# Side chains at the interface of a minibinder and a DUF1801 protein

The starting design is a 65-residue minibinder that lays a loop, its third strand and its helix against a DUF1801 domain-containing protein from Aquimarina. Every structure and binding outcome described here comes from computation rather than measurement.

Target sequence: MSSRDRYTEIINGMKSDDKQLQWHTMVKWCTLWIDVEKKELKPLLELIKECKEVGFWECYYPSQSHYALGLSLGKNYDERYNLPMVYIRYNADKNNFDVQYQKGQGGETTRVDCGSKLSENHFKSITHWLGDKKNNSRDPENE

Starting binder sequence: MKFEVELRYDPELDVYYLYLWPEGEDPDDISDNTTITFPVTDKDEAIRLFEFVKENAKAIFNALR

Co-folded model of the target and the binder:
């Protein structure tokens, strides 16, 4: 299969309104990074799969930038431009994940080093930042 | 929003890199979450992908980023 055919398949899958298809496409895209482009990103692929187990495949849409996994409530860039974003990056040289919290495109960012694996508290912090239907109620003490 | 598309060749790696990013942003700033990169090893495939991405830049960026 040519590289153009593989990228066309990825583009078409990510264009879908089907959240599950977008996540399956992200698995294919990360596999392409590993197998074809020789990136040392197997831990990131395992994280993408772990996102399914923690419920992120139901709650968020995936995206990418510079081989990092993006997460948002918005299904595409136009919808997520002004929404909170999270980017999860794996650094193979250090065997380390970091989570970047972004207020909106071009907005303020905060980065958290997570070690070789994300903990339950890291996943909870991501959900708190991104929100969902359950997380949209604000705790009054944060006012 | 306008987009830039650039095809670069790395002669040491013999790899073509296609970049897609919003006009006015820095495609070489890897700490900035604005650039999509498409590495391709075959020249003819890289040129065809470049033409496809140029013609569909907004839709592709919107889907992937």
């Amino acid at each position: 299969m040519s590289s153009r055919d593989r990228y066309t398949e990825i583009i078409n899958g990510m264009k879908s309104d089907d959240k599950q298809l977008q996540w399956h496409t992200m698995v294919k895209w990360c596999t392409l990074w590993i197998d074809v482009e020789k990136k040392e990103l197997k831990p990131l692929l395992e994280l993408i799969k772990e996102c399914k187990e923690v419920g992120f495949w139901e709650c968020y849409y995936p995206s990418q930038s510079h081989y990092a996994l993006g997460l948002s409530l918005g299904k595409n860039y136009d919808e997520r431009y002004n929404l909170p974003m999270v980017y999860i990056r794996y650094n193979a040289d250090k065997n380390n994940f970091d989570v970047q919290y972004q207020k909106g495109q071009g907005g303020e960012t905060t980065r958290v080093d997570c070690g070789s694996k994300l903990s339950e508290n890291h996943f909870k912090s991501i959900t708190h930042w991104l929100g969902d239907k359950k997380n949209n109620s604000r705790d009054p003490e944060n006012e | 929003m306008k987009f830039e598309v650039e095809l670069r060749y790395d002669p040491e790696l013999d790899v073509y890199y296609l970049y897609l990013w919003p006009e006015g942003e820095d495609p070489d700033d890897i700490s900035d979450n604005t650039t999509i990169t498409f590495p391709v090893t075959d020249k003819d495939e890289a040129i065809r992908l470049f033409e496809f991405v140029k013609e569909n830049a907004k839709a592709i960026f919107n889907a992937l980023r």

The binder's loop meets target Ser65, His66 and Tyr87, and the strand that follows crosses target Tyr7. The helix begins beside target Ser2, Ser3 and Arg4 and ends among target Ile11, Met14, Trp29 and Tyr77. Each variant below makes substitutions in the template, meaning the best binder so far.

1. L64Q is predicted to bind far more weakly. Binder Leu64, at the end of the helix, rests against target Ile11, Met14 and Trp29, whereas with glutamine the model cannot place the binder reliably. A polar amide probably suits this greasy patch poorly, and leucine stays.

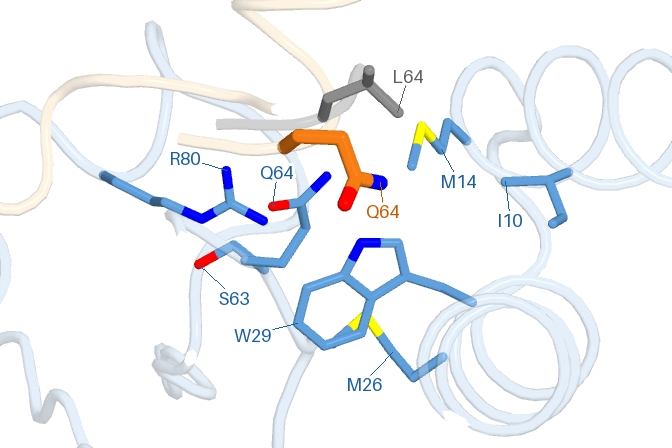
L64Q near target Met14, Trp29 and Gln64, with the old side chain gray, the new one orange and target residues blue. In every panel, a dashed line is a polar contact in that particular model; the text follows the consensus of the predictions, so the two can differ.

2. P39N/A59L gives a predicted loss. On the strand, binder Asn39 keeps proline's contact with target Glu37 but loses both the packing and the backbone hydrogen bond to target Tyr7. On the helix, binder Leu59 reaches target Lys15, which alanine only grazes. Losing Tyr7 may outweigh that gain, though the two substitutions are not separated.

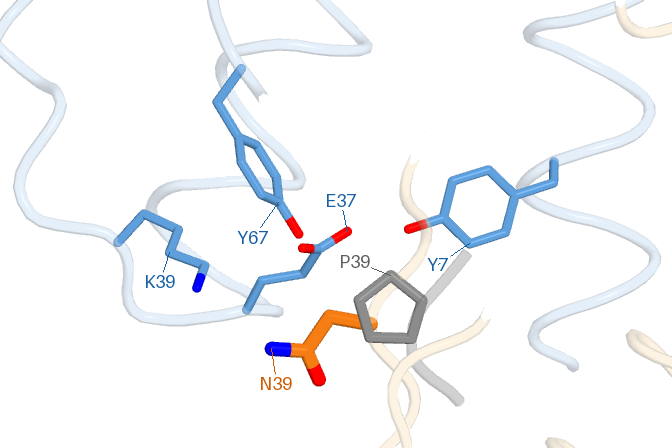
P39N with target Tyr7, Glu37 and Tyr67.

3. R48D is predicted to bind far more tightly. Arg48 on the binder helix holds a positive charge close to target Arg4, and aspartate forms a salt bridge there instead. Turning repulsion into attraction is the likely reason, perhaps helped by new contacts between binder Glu45 and target Ser3. This variant becomes the template.

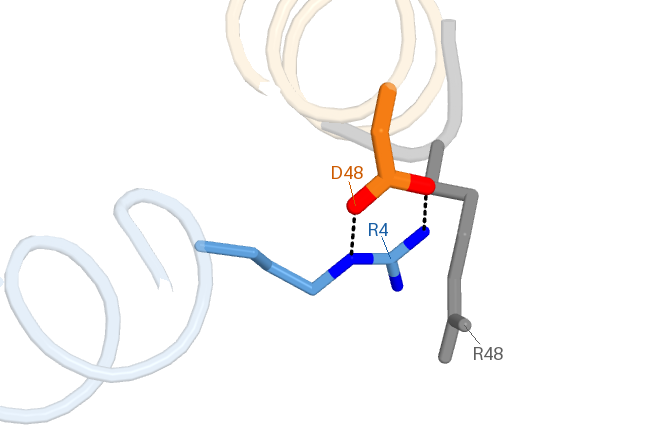
R48D beside target Arg4.

4. L64E brings a large predicted loss. Binder Glu64 finds no stable partner, giving up leucine's hydrophobic contacts and its backbone hydrogen bond with target Gln64. The binder shifts, and its Asp48 salt bridge disappears too. Burying a charge among nonpolar side chains is probably too costly.

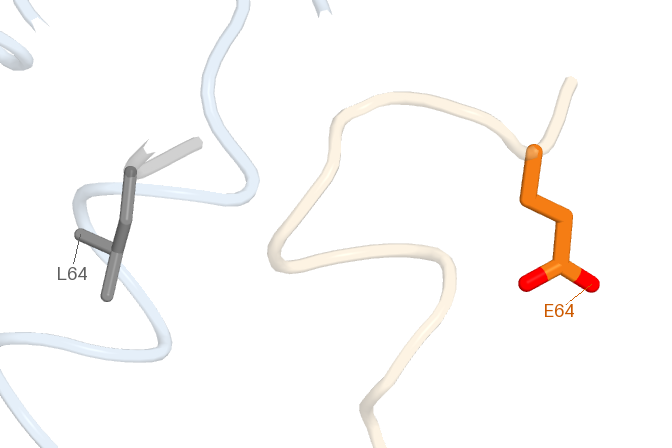
L64E, with the template overlaid on the variant's pose.

5. P39M/I60Y is much less likely to bind, by the model. Binder Met39 retains the backbone bond to target Tyr7 but lacks proline's packing against target Trp33 and Val36. In the helix, binder Tyr60 touches target Ile11, as isoleucine does. Either the looser strand packing or the bulkier helix residue could be responsible.

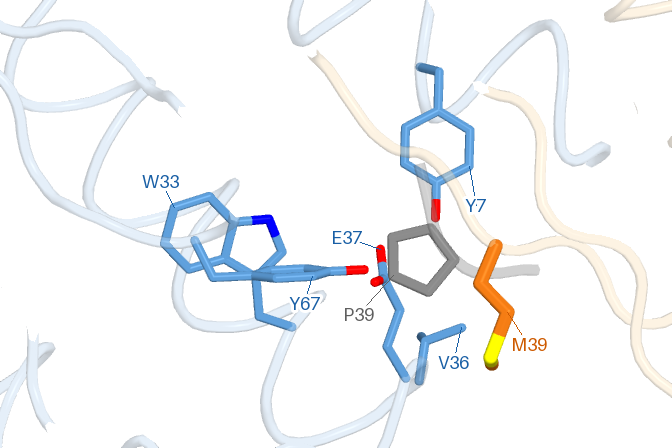
P39M among target Tyr7, Trp33, Val36 and Glu37.

6. T37H leaves predicted binding about the same. Thr37 on the binder strand hydrogen-bonds to target His66, while histidine lies against target Trp33, His66 and Tyr67. Broader packing seems to offset the lost bond, and the template is unchanged.

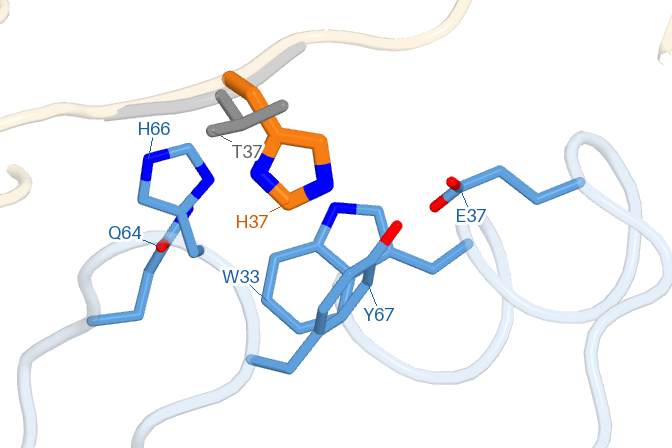
T37H with target Trp33, His66 and Tyr67.

7. F61Y/N62M makes no clear difference to predicted binding. Either aromatic ring at binder position 61 contacts target Tyr77. Binder Met62 also touches Tyr77 but drops asparagine's hydrogen bonds to the backbone of target Tyr77 and Asp78. Those bonds near the helix end appear dispensable in this pairing, but neither substitution is kept.

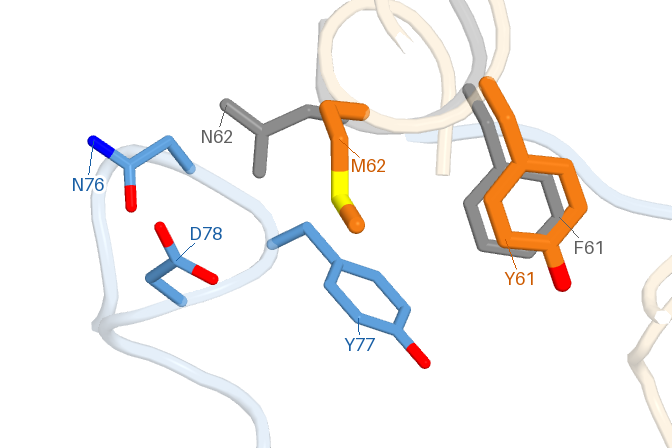
F61Y/N62M beside target Asn76, Tyr77 and Asp78.

8. I36T/T37I is about as likely to bind as the template, by the model. Binder Thr36 still touches target Trp29, and binder Ile37 exchanges a hydrogen bond for packing against target Trp33, His66 and Tyr67. The two strand substitutions may each be neutral or may cancel, and neither carries forward.

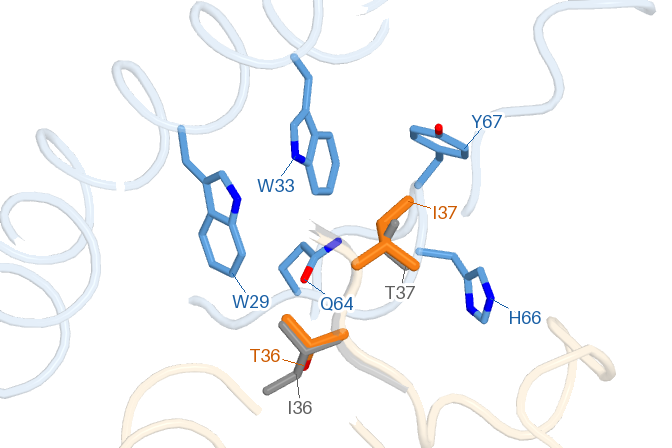
I36T/T37I with target Trp29, Trp33, His66 and Tyr67.

9. V15L/F38Y is predicted to bind more weakly. Binder Leu15, on the second strand, gains contact with target Val36. Binder Tyr38 adds packing against target Leu32 and a hydrogen bond to the backbone of target Tyr7. However, binder Thr35 and Pro39 lose backbone bonds to target Ser65 and Tyr7, which suggests that the larger side chains unsettle the loop and third strand.

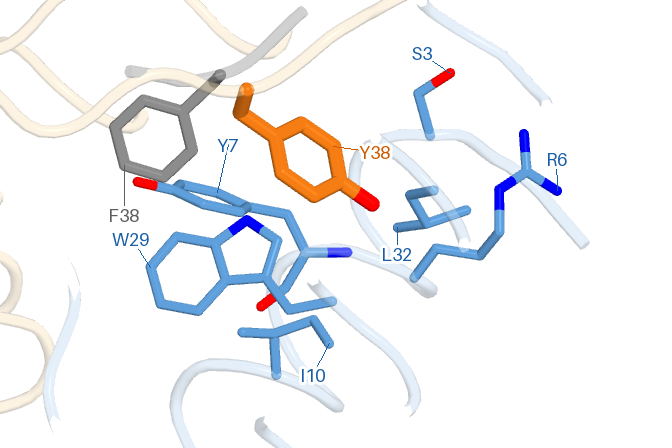
F38Y near target Tyr7, Trp29 and Leu32.

10. N62Y/L64I comes out as a predicted loss. Binder Tyr62 keeps the backbone pairing with target Tyr77 but lacks asparagine's side-chain bonds. Binder Ile64 still contacts target Met14 and Trp29, yet no longer reaches target Ile11. Since position 62 tolerates a change in variant 7, the altered shape at 64 is the likelier cause, though it is not isolated.

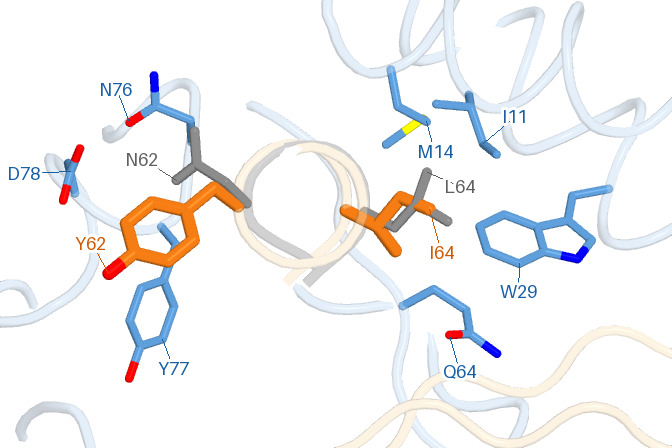
N62Y/L64I with target Ile11, Met14, Trp29 and Tyr77.

11. T34M/P39V has little effect on predicted binding. Met34 in the binder loop preserves a backbone bond to target Ser65 and adds contact with target Gln105. Binder Val39 keeps its bond to target Tyr7 but loses target Trp33 and Val36, so giving up that packing need not always be costly. The template stays as it is.

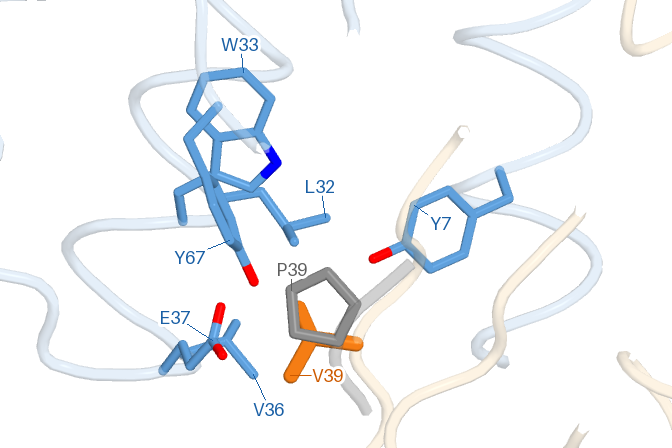
P39V among target Tyr7, Trp33, Val36 and Glu37.

12. A63Y makes the design far less likely to bind, by the model. Small Ala63 on the binder helix fits against target Met14 and Lys15. Tyrosine reaches further, to target Gln22, Thr25, Met26 and Trp29, but the binder moves and its loop loses contacts with target His66, Tyr87 and Gln100. The ring apparently finds room only by displacing the rest of the interface.

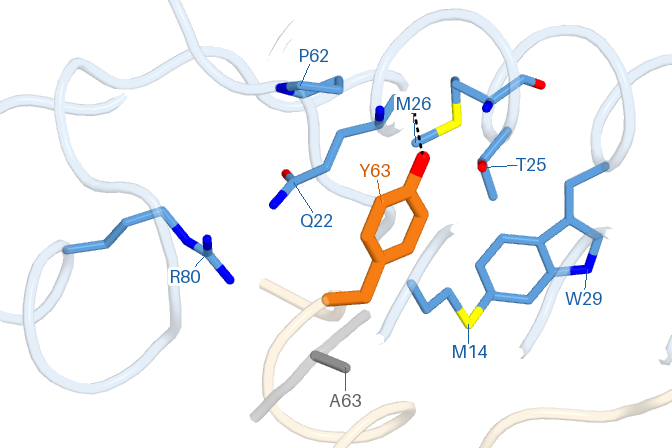
A63Y with target Met14, Gln22, Met26 and Trp29.

13. I30H is predicted to bind about as tightly as the template. Both side chains at this binder loop position lean on target His66, so the contact does not seem to require an aliphatic residue. Isoleucine is retained.

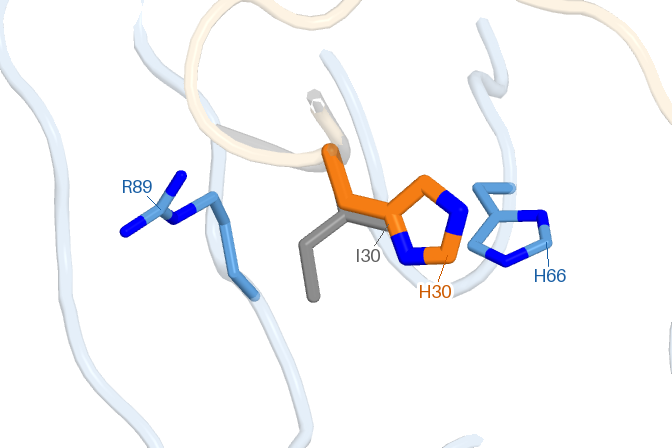
I30H beside target His66 and Arg89.

14. T41P/R65I yields a predicted gain. Binder Pro41, in the loop after the third strand, settles against target Val36, which threonine hardly reaches. At the binder's terminus, Ile65 gives up arginine's hydrogen bonds to target Tyr87 and Gln105 but keeps contact with target Ser65, Tyr77 and Arg80. A stiffer, better-packed loop is one possible explanation, although either substitution could contribute. Both enter the template.

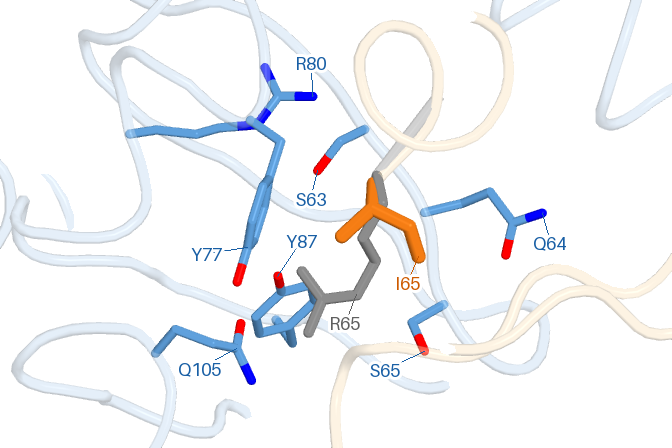
R65I with target Ser65, Tyr77, Arg80 and Tyr87.

15. D32E/L64S is less likely to bind, by the model. Binder loop residue 32 stays at the fringe of the interface with either acid. Binder Ser64 holds the backbone bond to target Gln64 and touches target Trp29, but loses target Ile11 and Met14. The small polar side chain probably leaves that patch underfilled.

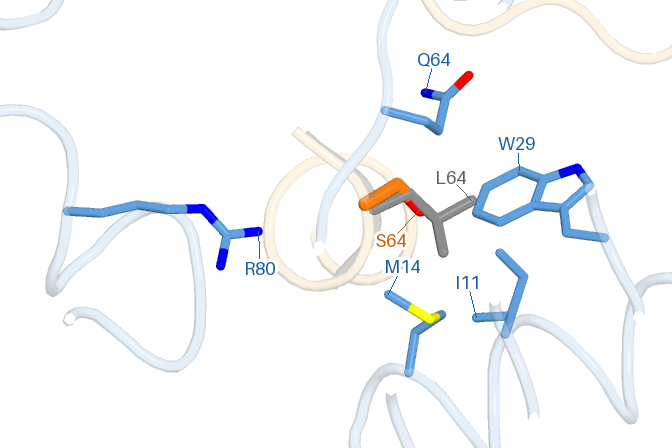
L64S near target Ile11, Met14, Trp29 and Gln64.

16. D32Y/A63G weakens predicted binding. Binder Tyr32 gains a backbone hydrogen bond to target Gln105, while binder Gly63 only skims target Met14 and Lys15. Glycine removes alanine's methyl group and tends to destabilize helices, making it a plausible cause, though the tyrosine cannot be excluded.

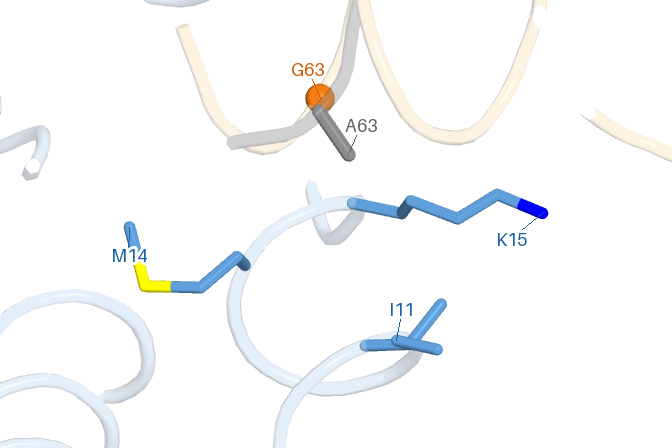
A63G with target Ile11, Met14 and Lys15.

17. L64H is predicted to bind much more weakly. Binder His64 still touches target Ile11 and Met14 and pairs with the backbone of target Gln64, but both it and binder Ile36 lose target Trp29. A flat, polar ring seems a poor substitute for leucine on this nonpolar surface.

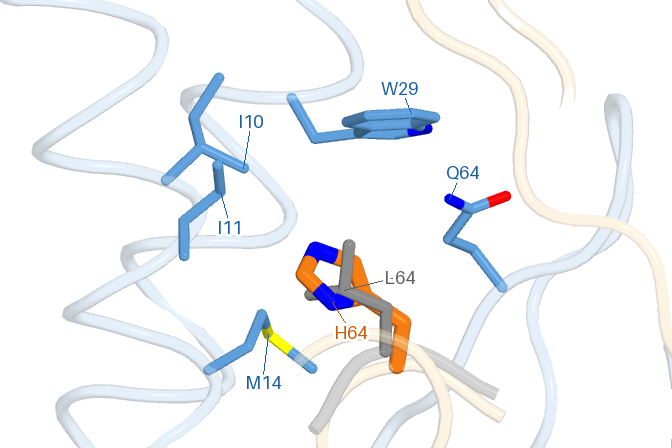
L64H among target Ile11, Met14, Trp29 and Gln64.

18. T35H/E45R produces a large predicted loss. In the loop, binder His35 replaces a backbone pairing with target His66 by a side-chain bond. On the helix, binder Arg45 loses glutamate's hydrogen bonds to target Ser3 and puts a positive charge near target Arg4, whose salt bridge with binder Asp48 is lost. Repulsion would agree with variant 3, but the loop change may also matter.

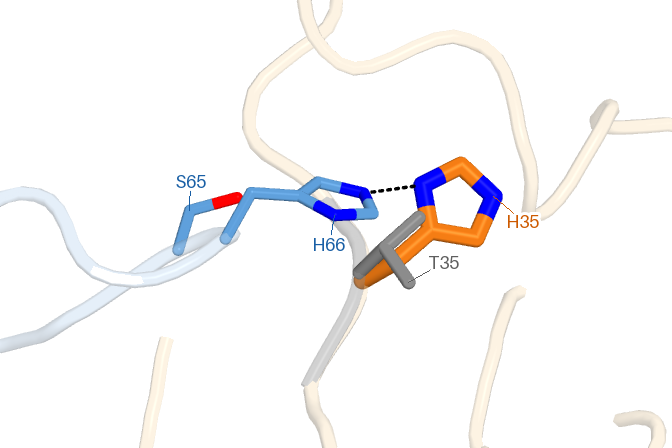
T35H beside target Ser65 and His66.

19. D32K/T37I is more likely to bind, by the model. Binder Ile37 lies against both target His66 and Tyr67, where this template's threonine meets only Tyr67. Binder Lys32 merely brushes target Gln102. The added packing may help, but similar packing brings no predicted gain in variants 6 and 8, so the contacts do not fully explain the result. Both substitutions are kept.

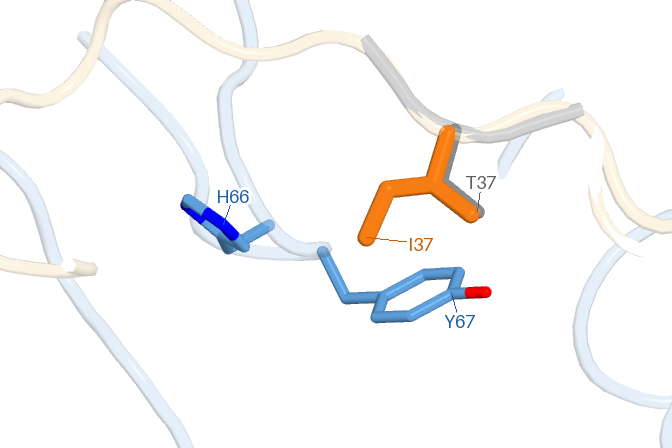
T37I with target His66 and Tyr67.

The best design overall carries D32K/T37I/T41P/R48D/R65I. It is predicted to bind far more tightly than the starting design, and its interface is modelled with confidence.

Final binder sequence: MKFEVELRYDPELDVYYLYLWPEGEDPDDISKNTTIIFPVPDKDEAIDLFEFVKENAKAIFNALI

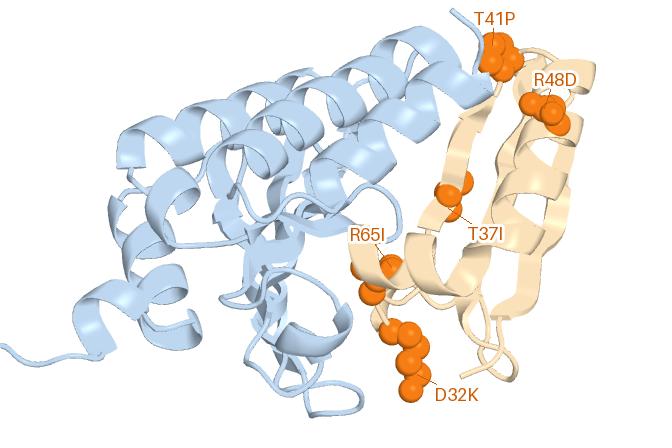
The final complex, with the target pale blue, the binder pale orange and the side chains that differ from the start as orange spheres.

The predictions favor a binder anchored at both ends of its helix. At one end, binder position 64 needs a hydrophobic side chain spanning target Ile11, Met14 and Trp29, and every variant that replaces its leucine fares worse. Its neighbor at 63 does best as alanine, small enough to fit yet able to pack. At the other end, target Ser3 and Arg4 favor acidic partners, with binder Glu45 supplying hydrogen bonds and binder Asp48 a salt bridge.

Between these anchors, the favored designs preserve backbone hydrogen bonds from binder positions 34, 35 and 39 to target Ser65, His66 and Tyr7, with binder Phe38 resting on that tyrosine. Binder Pro41 with Ile65, and Lys32 with Ile37, are supported only as pairs, while binder positions 30, 61 and 62 show some tolerance. The predictions argue against polar or charged residues at binder position 64, bulk at 63, positive charge near target Arg4, and extra contacts that come at the expense of the backbone's fit.